# Substitutions in a nanobody against a RelE/ParE family toxin

The target was a type II toxin-antitoxin system RelE/ParE family toxin from Robiginitomaculaceae.

Target sequence: MRRVKWAEKAEAEFLEAIDYISDDNPNAAEAVRQRIIETANLLGRRPIGRPGRMLNVYEKTVLKTSYILAYEVTDEEINIIRVIHSAQNWTPQNWPKD

Starting nanobody, numbered sequentially along the chain: QVQLQESGGGLVQAGGSLRLSCAASGSIISLYRNTWYRQAPGKQREWVATMVIETVIKYASSVEGRFTLSRDNAKNTVYLQMNSLKPEDTAVYYCNLEKPRADYWGQGTQVTVSS

Predicted starting complex, target first:
Amino acid sequence: MRRVKWAEKAEAEFLEAIDYISDDNPNAAEAVRQRIIETANLLGRRPIGRPGRMLNVYEKTVLKTSYILAYEVTDEEINIIRVIHSAQNWTPQNWPKD
Amino acid sequence: QVQLQESGGGLVQAGGSLRLSCAASGSIISLYRNTWYRQAPGKQREWVATMVIETVIKYASSVEGRFTLSRDNAKNTVYLQMNSLKPEDTAVYYCNLEKPRADYWGQGTQVTVSS
């Protein structure tokens, strides 16, 4: 089991994403927040993502949302480095597969 | 309108404990960065602890190991458990909810630690 930590950029992107949704739908924002957090925590328990486009960077889609977590892995840690909106290549209906 | 109600302050002897509460109404507290600040008389406001998410909690070095920040989403309330209190912890403690486009503050609760 790896400890999950969050880079400052990922924290900022997370809060910006949640704030964007909450303007119109606070309950949807909370649901998305929970899915993002649950996905991040699962990465510490299981190797469920896939290699991203950057060397040593992995990606995991947050199911039922438009968000992707980008992260680094060491023996002891998962470091969430980005929270990415997938609007160009990913829609809620076209979730990427692992 | 978002409103914050702090409670749980008071007078306690050094080495004692208090639990501060910040109950929010008018919004969902988990959508914000949740922060406690404190201000002693004649001093600038000092950052104490921040929760971004339940597993990402940061503390000022002066309180780490003694204070614990937690949140109960069902009660829409943030807590600051303060153990091993020292006279230098005496201050008015303020709850803050912040997101990129909004910033809300409580009125503060007094904590006084006697020697």

All structures and binding effects below are computed estimates that only experiments could confirm.

## I53G

I53G, in the binder's CDR2, was predicted to strongly disfavor binding. The isoleucine had nestled against target W6, F14 and I37, and the variant could not be placed reliably. Glycine has no side chain, so it presumably left this hydrophobic patch uncovered.

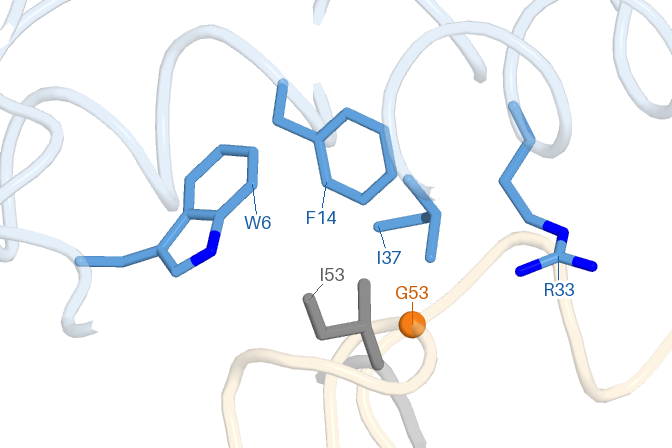
I53G beside target W6, F14, R33 and I37, with the old side chain gray, the new one orange and target residues blue. The close-ups each come from a single predicted structure, whose polar contacts are dashed; the text goes by what most predictions agree on, which may be fewer bonds.

## R101E

Carrying R101E in CDR3, the binder was predicted to be greatly impaired in binding. The arginine had formed salt bridges with target E16, D19 and D23, plus backbone hydrogen bonds involving D19. No dependable complex emerged, probably because glutamate brought negative charge to an acidic surface.

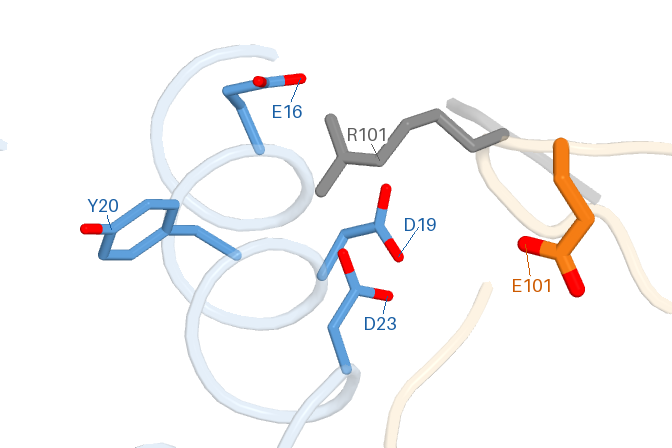
R101E laid onto the earlier design's pose, near target E16, D19, Y20 and D23.

## I28M and L31F

Relative to the best design so far, the CDR1 pair I28M and L31F greatly weakened the modelled association. Binder I28 had rested on target P26, and L31 on target I18, P26, A29 and E30. The variant's placement was uncertain, and the paired change could not show which substitution was responsible.

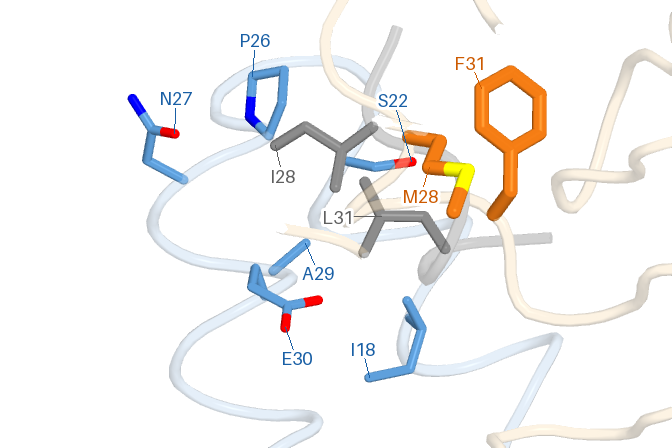
I28M and L31F laid onto the earlier design's pose, near target I18, P26, A29 and E30.

## S30W

Following S30W in CDR1, the target was expected to be bound better, and the substitution was carried forward. Serine had hydrogen-bonded to target E30 and touched target R33. Tryptophan gave up that bond but lay across target I18, A29, E30 and R33, and likely helped by burying more surface.

Elsewhere, binder R33 gained a salt bridge to target E11, and binder V52 reached target F14. Binder I28 and L31 lost their packing against target P26, and L31 also left target A29.

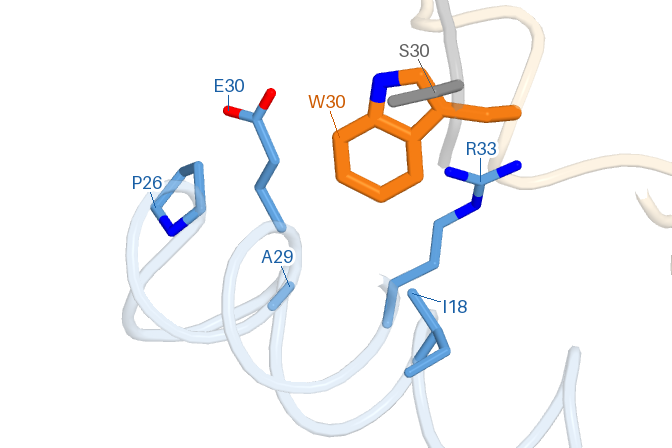
S30W among target I18, P26, A29, E30 and R33.

## L31N and K58R

Against the best design so far, the variant with L31N and K58R lost heavily on predicted affinity. Leucine had packed against target I18, whereas asparagine only brushed L15, I18 and S22. In CDR2, lysine had just grazed target W6 and E11, while arginine hydrogen-bonded to the W6 backbone and formed a salt bridge with E11. Binder W30 also gained a hydrogen bond to target E30. The lost hydrophobic packing may have outweighed these gains, though neither substitution was isolated.

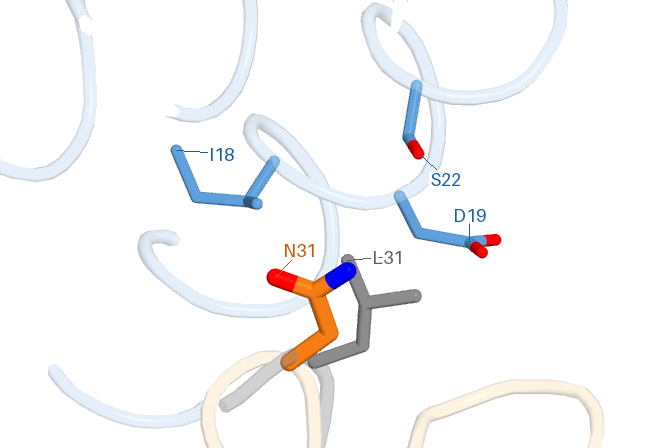
L31N near target I18, D19 and S22.

## Y32R

Were the binder to take on Y32R in CDR1, the expected result would be a large loss of binding. Tyrosine had made only glancing contact with target L15, yet the arginine variant had no trustworthy binding mode. So slight a contact did not explain the loss.

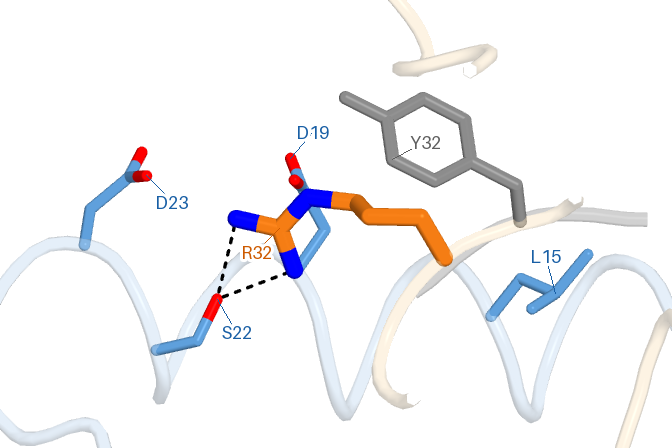
Y32R near target L15, D19, S22 and D23.

## E54M

E54M, in CDR2, strongly disfavored binding in the model. Glutamate had formed a salt bridge with target R33, and the variant could not be positioned with certainty. Neutral methionine could not replace that pairing, which may have mattered all the more because the binder's framework R71 lay near the same positive charge.

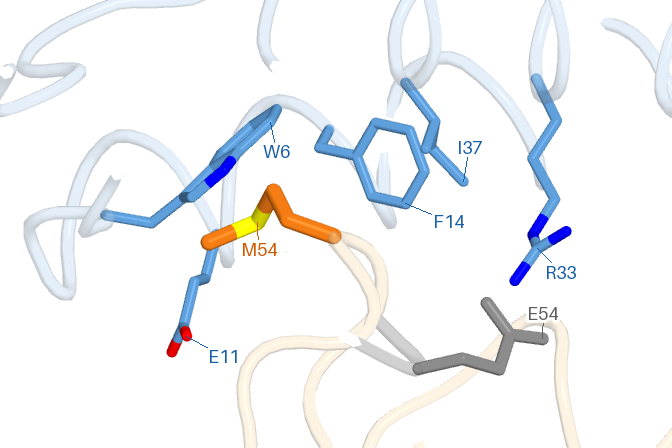
E54M laid onto the earlier design's pose, near target W6, F14, R33 and I37.

## Y32A and K58I

With Y32A and K58I, the binder was computed to be severely impaired in binding. Binder Y32 had skimmed target L15, and K58 had skimmed target W6 and E11. No reliable complex was found. Removing a ring and a charge together left the cause open.

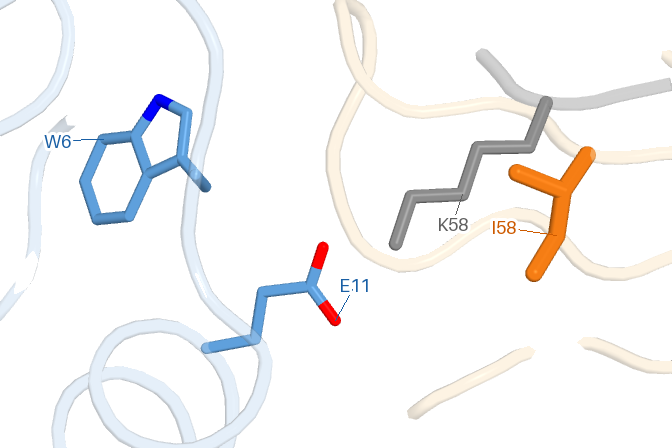
K58I near target W6 and E11.

## V52H

V52H, in CDR2, greatly weakened the predicted association. Valine had sat against target E11, F14 and L15, and the histidine variant had no dependable orientation. A polar imidazole was probably a poor match for the nonpolar F14 and L15.

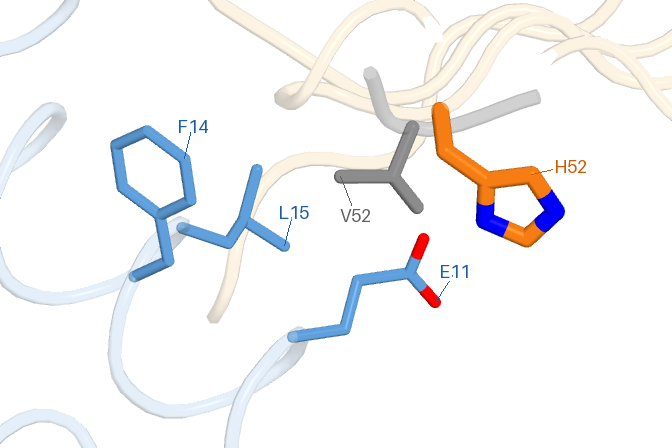
V52H beside target E11, F14 and L15.

## I29V and V56I

Following I29V and V56I, the target was predicted to be bound far worse. Binder I29, in CDR1, had no persistent target contact, and V56, in CDR2, only brushed target V4 and W6. Both substitutions were conservative, yet the variant could not be placed reliably. The contacts offered no explanation.

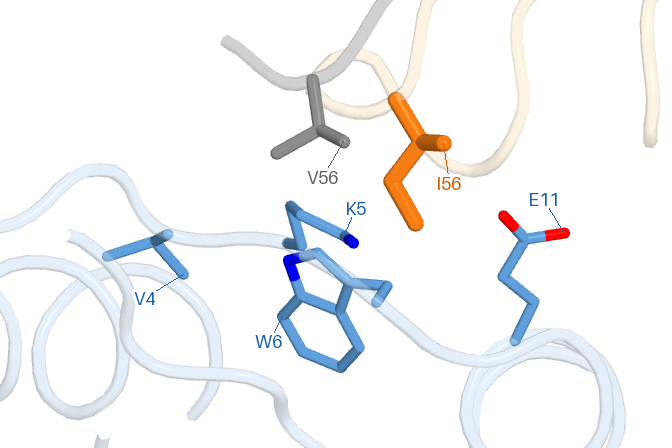
V56I near target V4, K5, W6 and E11.

## I53A

The I53A variant lost by a wide margin on computed affinity and gave no convincing complex. Alanine's methyl group was presumably too short to cover target W6, F14 and I37 as isoleucine had. Together with the glycine result, this suggested that the patch needed a substantial hydrophobic side chain.

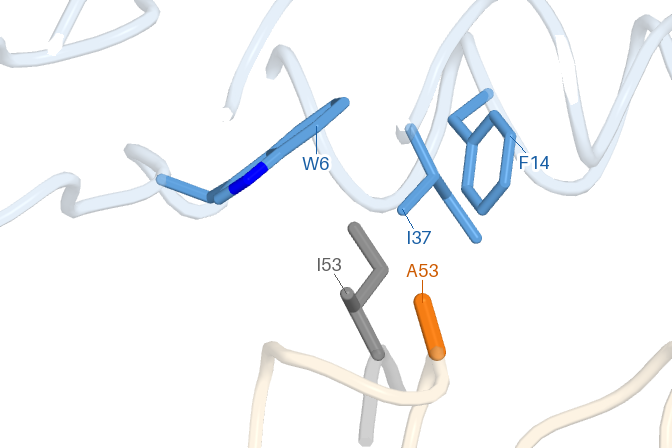
I53A facing target W6, F14 and I37.

## L31I

Introducing L31I was predicted to bring a large loss of binding. Isoleucine kept leucine's contact with target I18 and added one with target R33, while binder V52 lost its packing against target F14. These modest shifts hardly explained the size of the loss. Branching closer to the backbone may have altered how the loop sat.

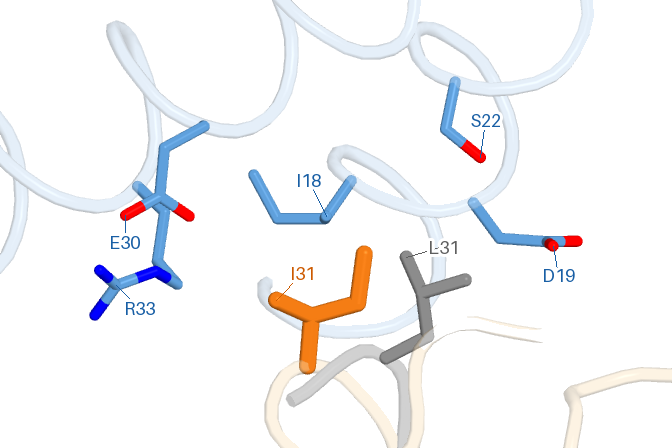
L31I near target I18, D19, S22, E30 and R33.

## Y32N

Y32N was expected to strongly disfavor binding. A small amide replaced the ring that had grazed target L15, and the variant's placement was uncertain. As with arginine, the contacts did not account for the result, although tyrosine may have been supporting the shape of CDR1.

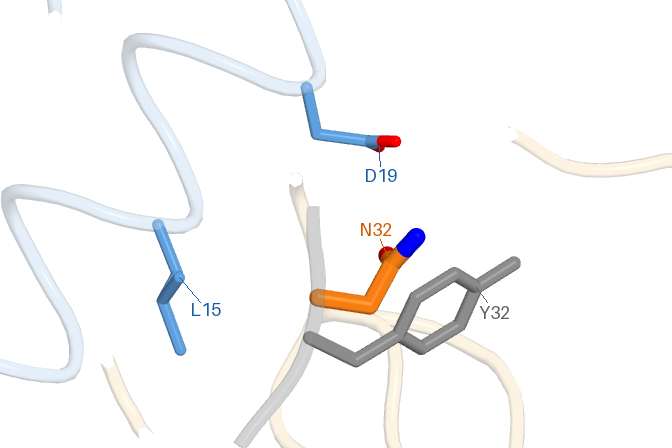
Y32N near target L15 and D19.

## L31F

Carrying L31F alone, the binder was greatly impaired in modelled binding, with no reliable pose. The rigid ring may not have fitted where leucine met target I18. Since asparagine and isoleucine had also appeared in much poorer variants, position 31 seemed to need leucine's shape as well as its hydrophobicity.

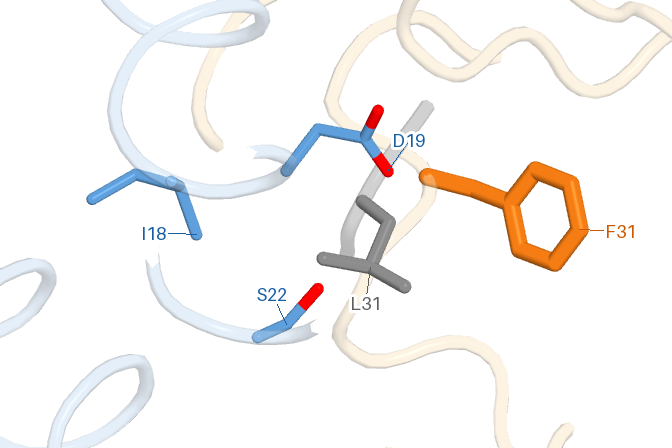
L31F laid onto the earlier design's pose, near target I18, D19 and S22.

## W30R and E54W

Relative to the best design so far, W30R with E54W sharply weakened the predicted association, leaving no credible complex. The pair removed tryptophan's packing against target I18, A29, E30 and R33, along with glutamate's salt bridge to target R33. Either loss could have been costly.

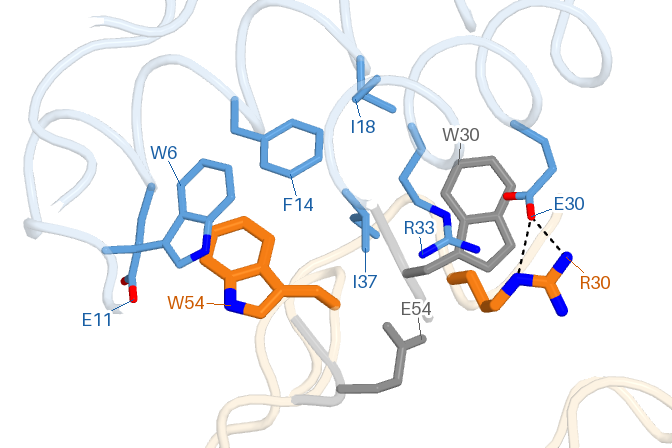
W30R and E54W near target W6, F14, I18, E30, R33 and I37.

## V52F

Following V52F, the target was expected to be bound better, and this variant became the best design so far. Phenylalanine kept valine's contacts with target E11, F14 and L15 and extended to W6. Given the histidine result, the benefit likely came from a ring that was both large and nonpolar.

Binder Y32 now packed against and hydrogen-bonded to target D19, and binder W30 gained a backbone hydrogen bond with target R33. In exchange, W30 left target I18 and A29, and binder K99 stopped packing against target D19.

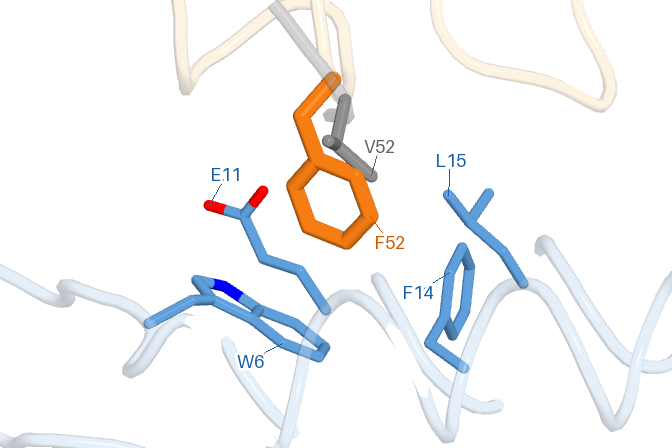
V52F among target W6, E11, F14 and L15.

## F52G

Against the new best design, the F52G variant lost heavily on predicted affinity and could not be positioned dependably. Glycine removed the whole side chain that had met target W6, E11, F14 and L15, reinforcing the inference that this site needed hydrophobic filling.

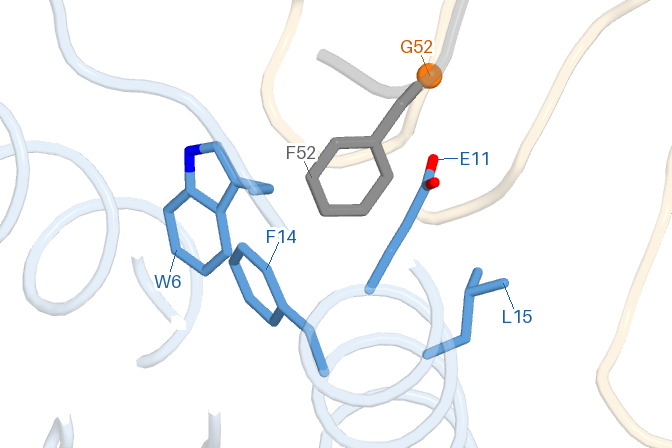
F52G facing target W6, E11, F14 and L15.

## Y32L

Were the binder to adopt Y32L, the computed result would be a large loss of binding. Leucine still touched target D19 but could not make tyrosine's hydrogen bond, and a salt bridge gained between binder K99 and target D19 did not compensate. Other replacements had fared badly before that hydrogen bond appeared, so the aromatic ring itself probably mattered too.

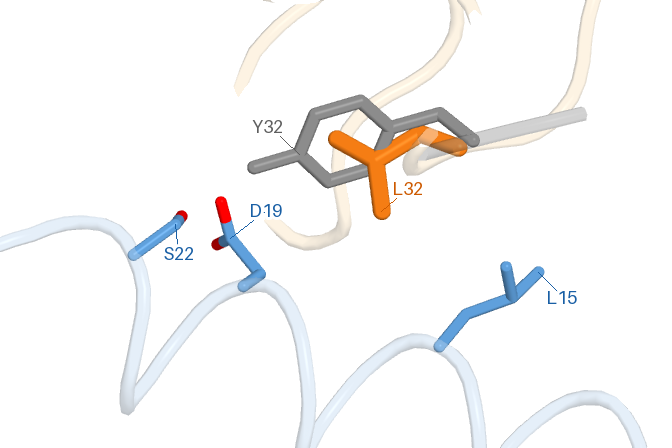
Y32L near target L15, D19 and S22.

## I28R and K58R

Together, I28R and K58R were predicted to favor binding, and both were kept. Binder I28 had only grazed target P26 and E30. Arginine there lay against P26, hydrogen-bonded to its backbone and to target N27, and formed a salt bridge with target E30. Binder K58 had no lasting contact, whereas R58 paired with target E11. Binder W30 gained a hydrogen bond to target E30 but lost its packing against target R33.

Long, positive side chains plausibly suited these acidic sites. Neither substitution could be credited alone, and K58R had earlier been part of a much poorer variant with L31N.

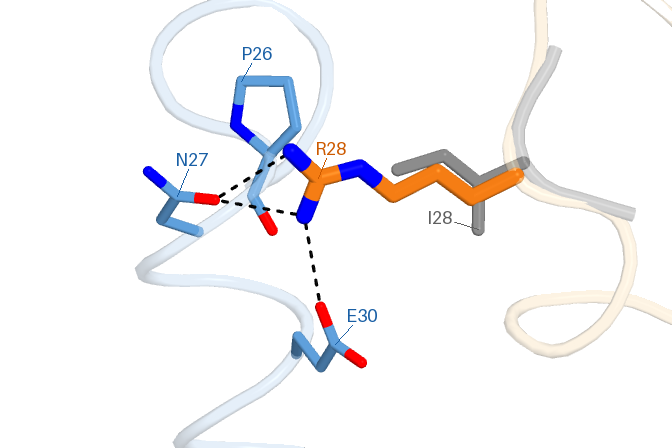
I28R beside target P26, N27 and E30.

## The final design

The best design overall carried I28R, S30W, V52F and K58R. It was predicted to bind far better than the starting nanobody, with a confidently modelled interface.

Final sequence: QVQLQESGGGLVQAGGSLRLSCAASGSRIWLYRNTWYRQAPGKQREWVATMFIETVIRYASSVEGRFTLSRDNAKNTVYLQMNSLKPEDTAVYYCNLEKPRADYWGQGTQVTVSS

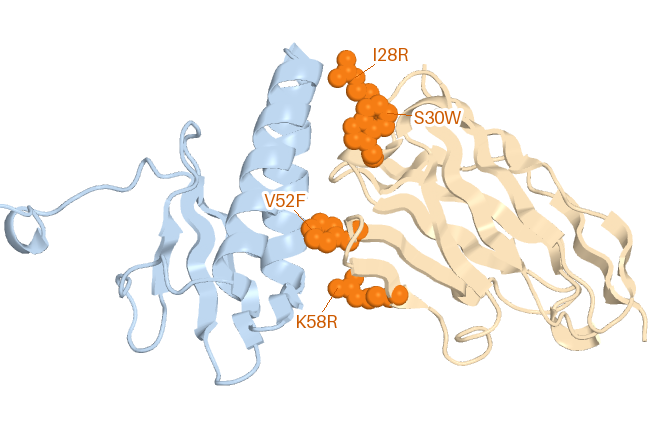
The whole final complex, with the target pale blue, the binder pale orange and side chains that differ from the start as orange spheres.

## What this target wants from a binder

The predictions favor a hydrophobic center on this largely helical surface. Binder F52 and I53 together covered target W6, F14, L15 and I37, and L31 met target I18. Tryptophan suited binder position 30, next to target E30 and R33, and tyrosine suited position 32, against target D19. Binder P100 rested on target L15, E16 and D19.

Around that center, the predictions favor complementary charges: binder R28 toward target E30, binder R33 toward target E8 and E11, binder R58 toward target E11, and binder E54 toward target R33. Arginine was also preferred to glutamate at binder position 101, although its early salt bridges were not among the final contacts.

The predictions argue against shrinking binder residue 53, putting glycine or histidine at 52, neutralizing E54, making 101 acidic, or replacing L31 or Y32. Even a conservative substitution, or one at a residue with little target contact, could carry a large predicted cost.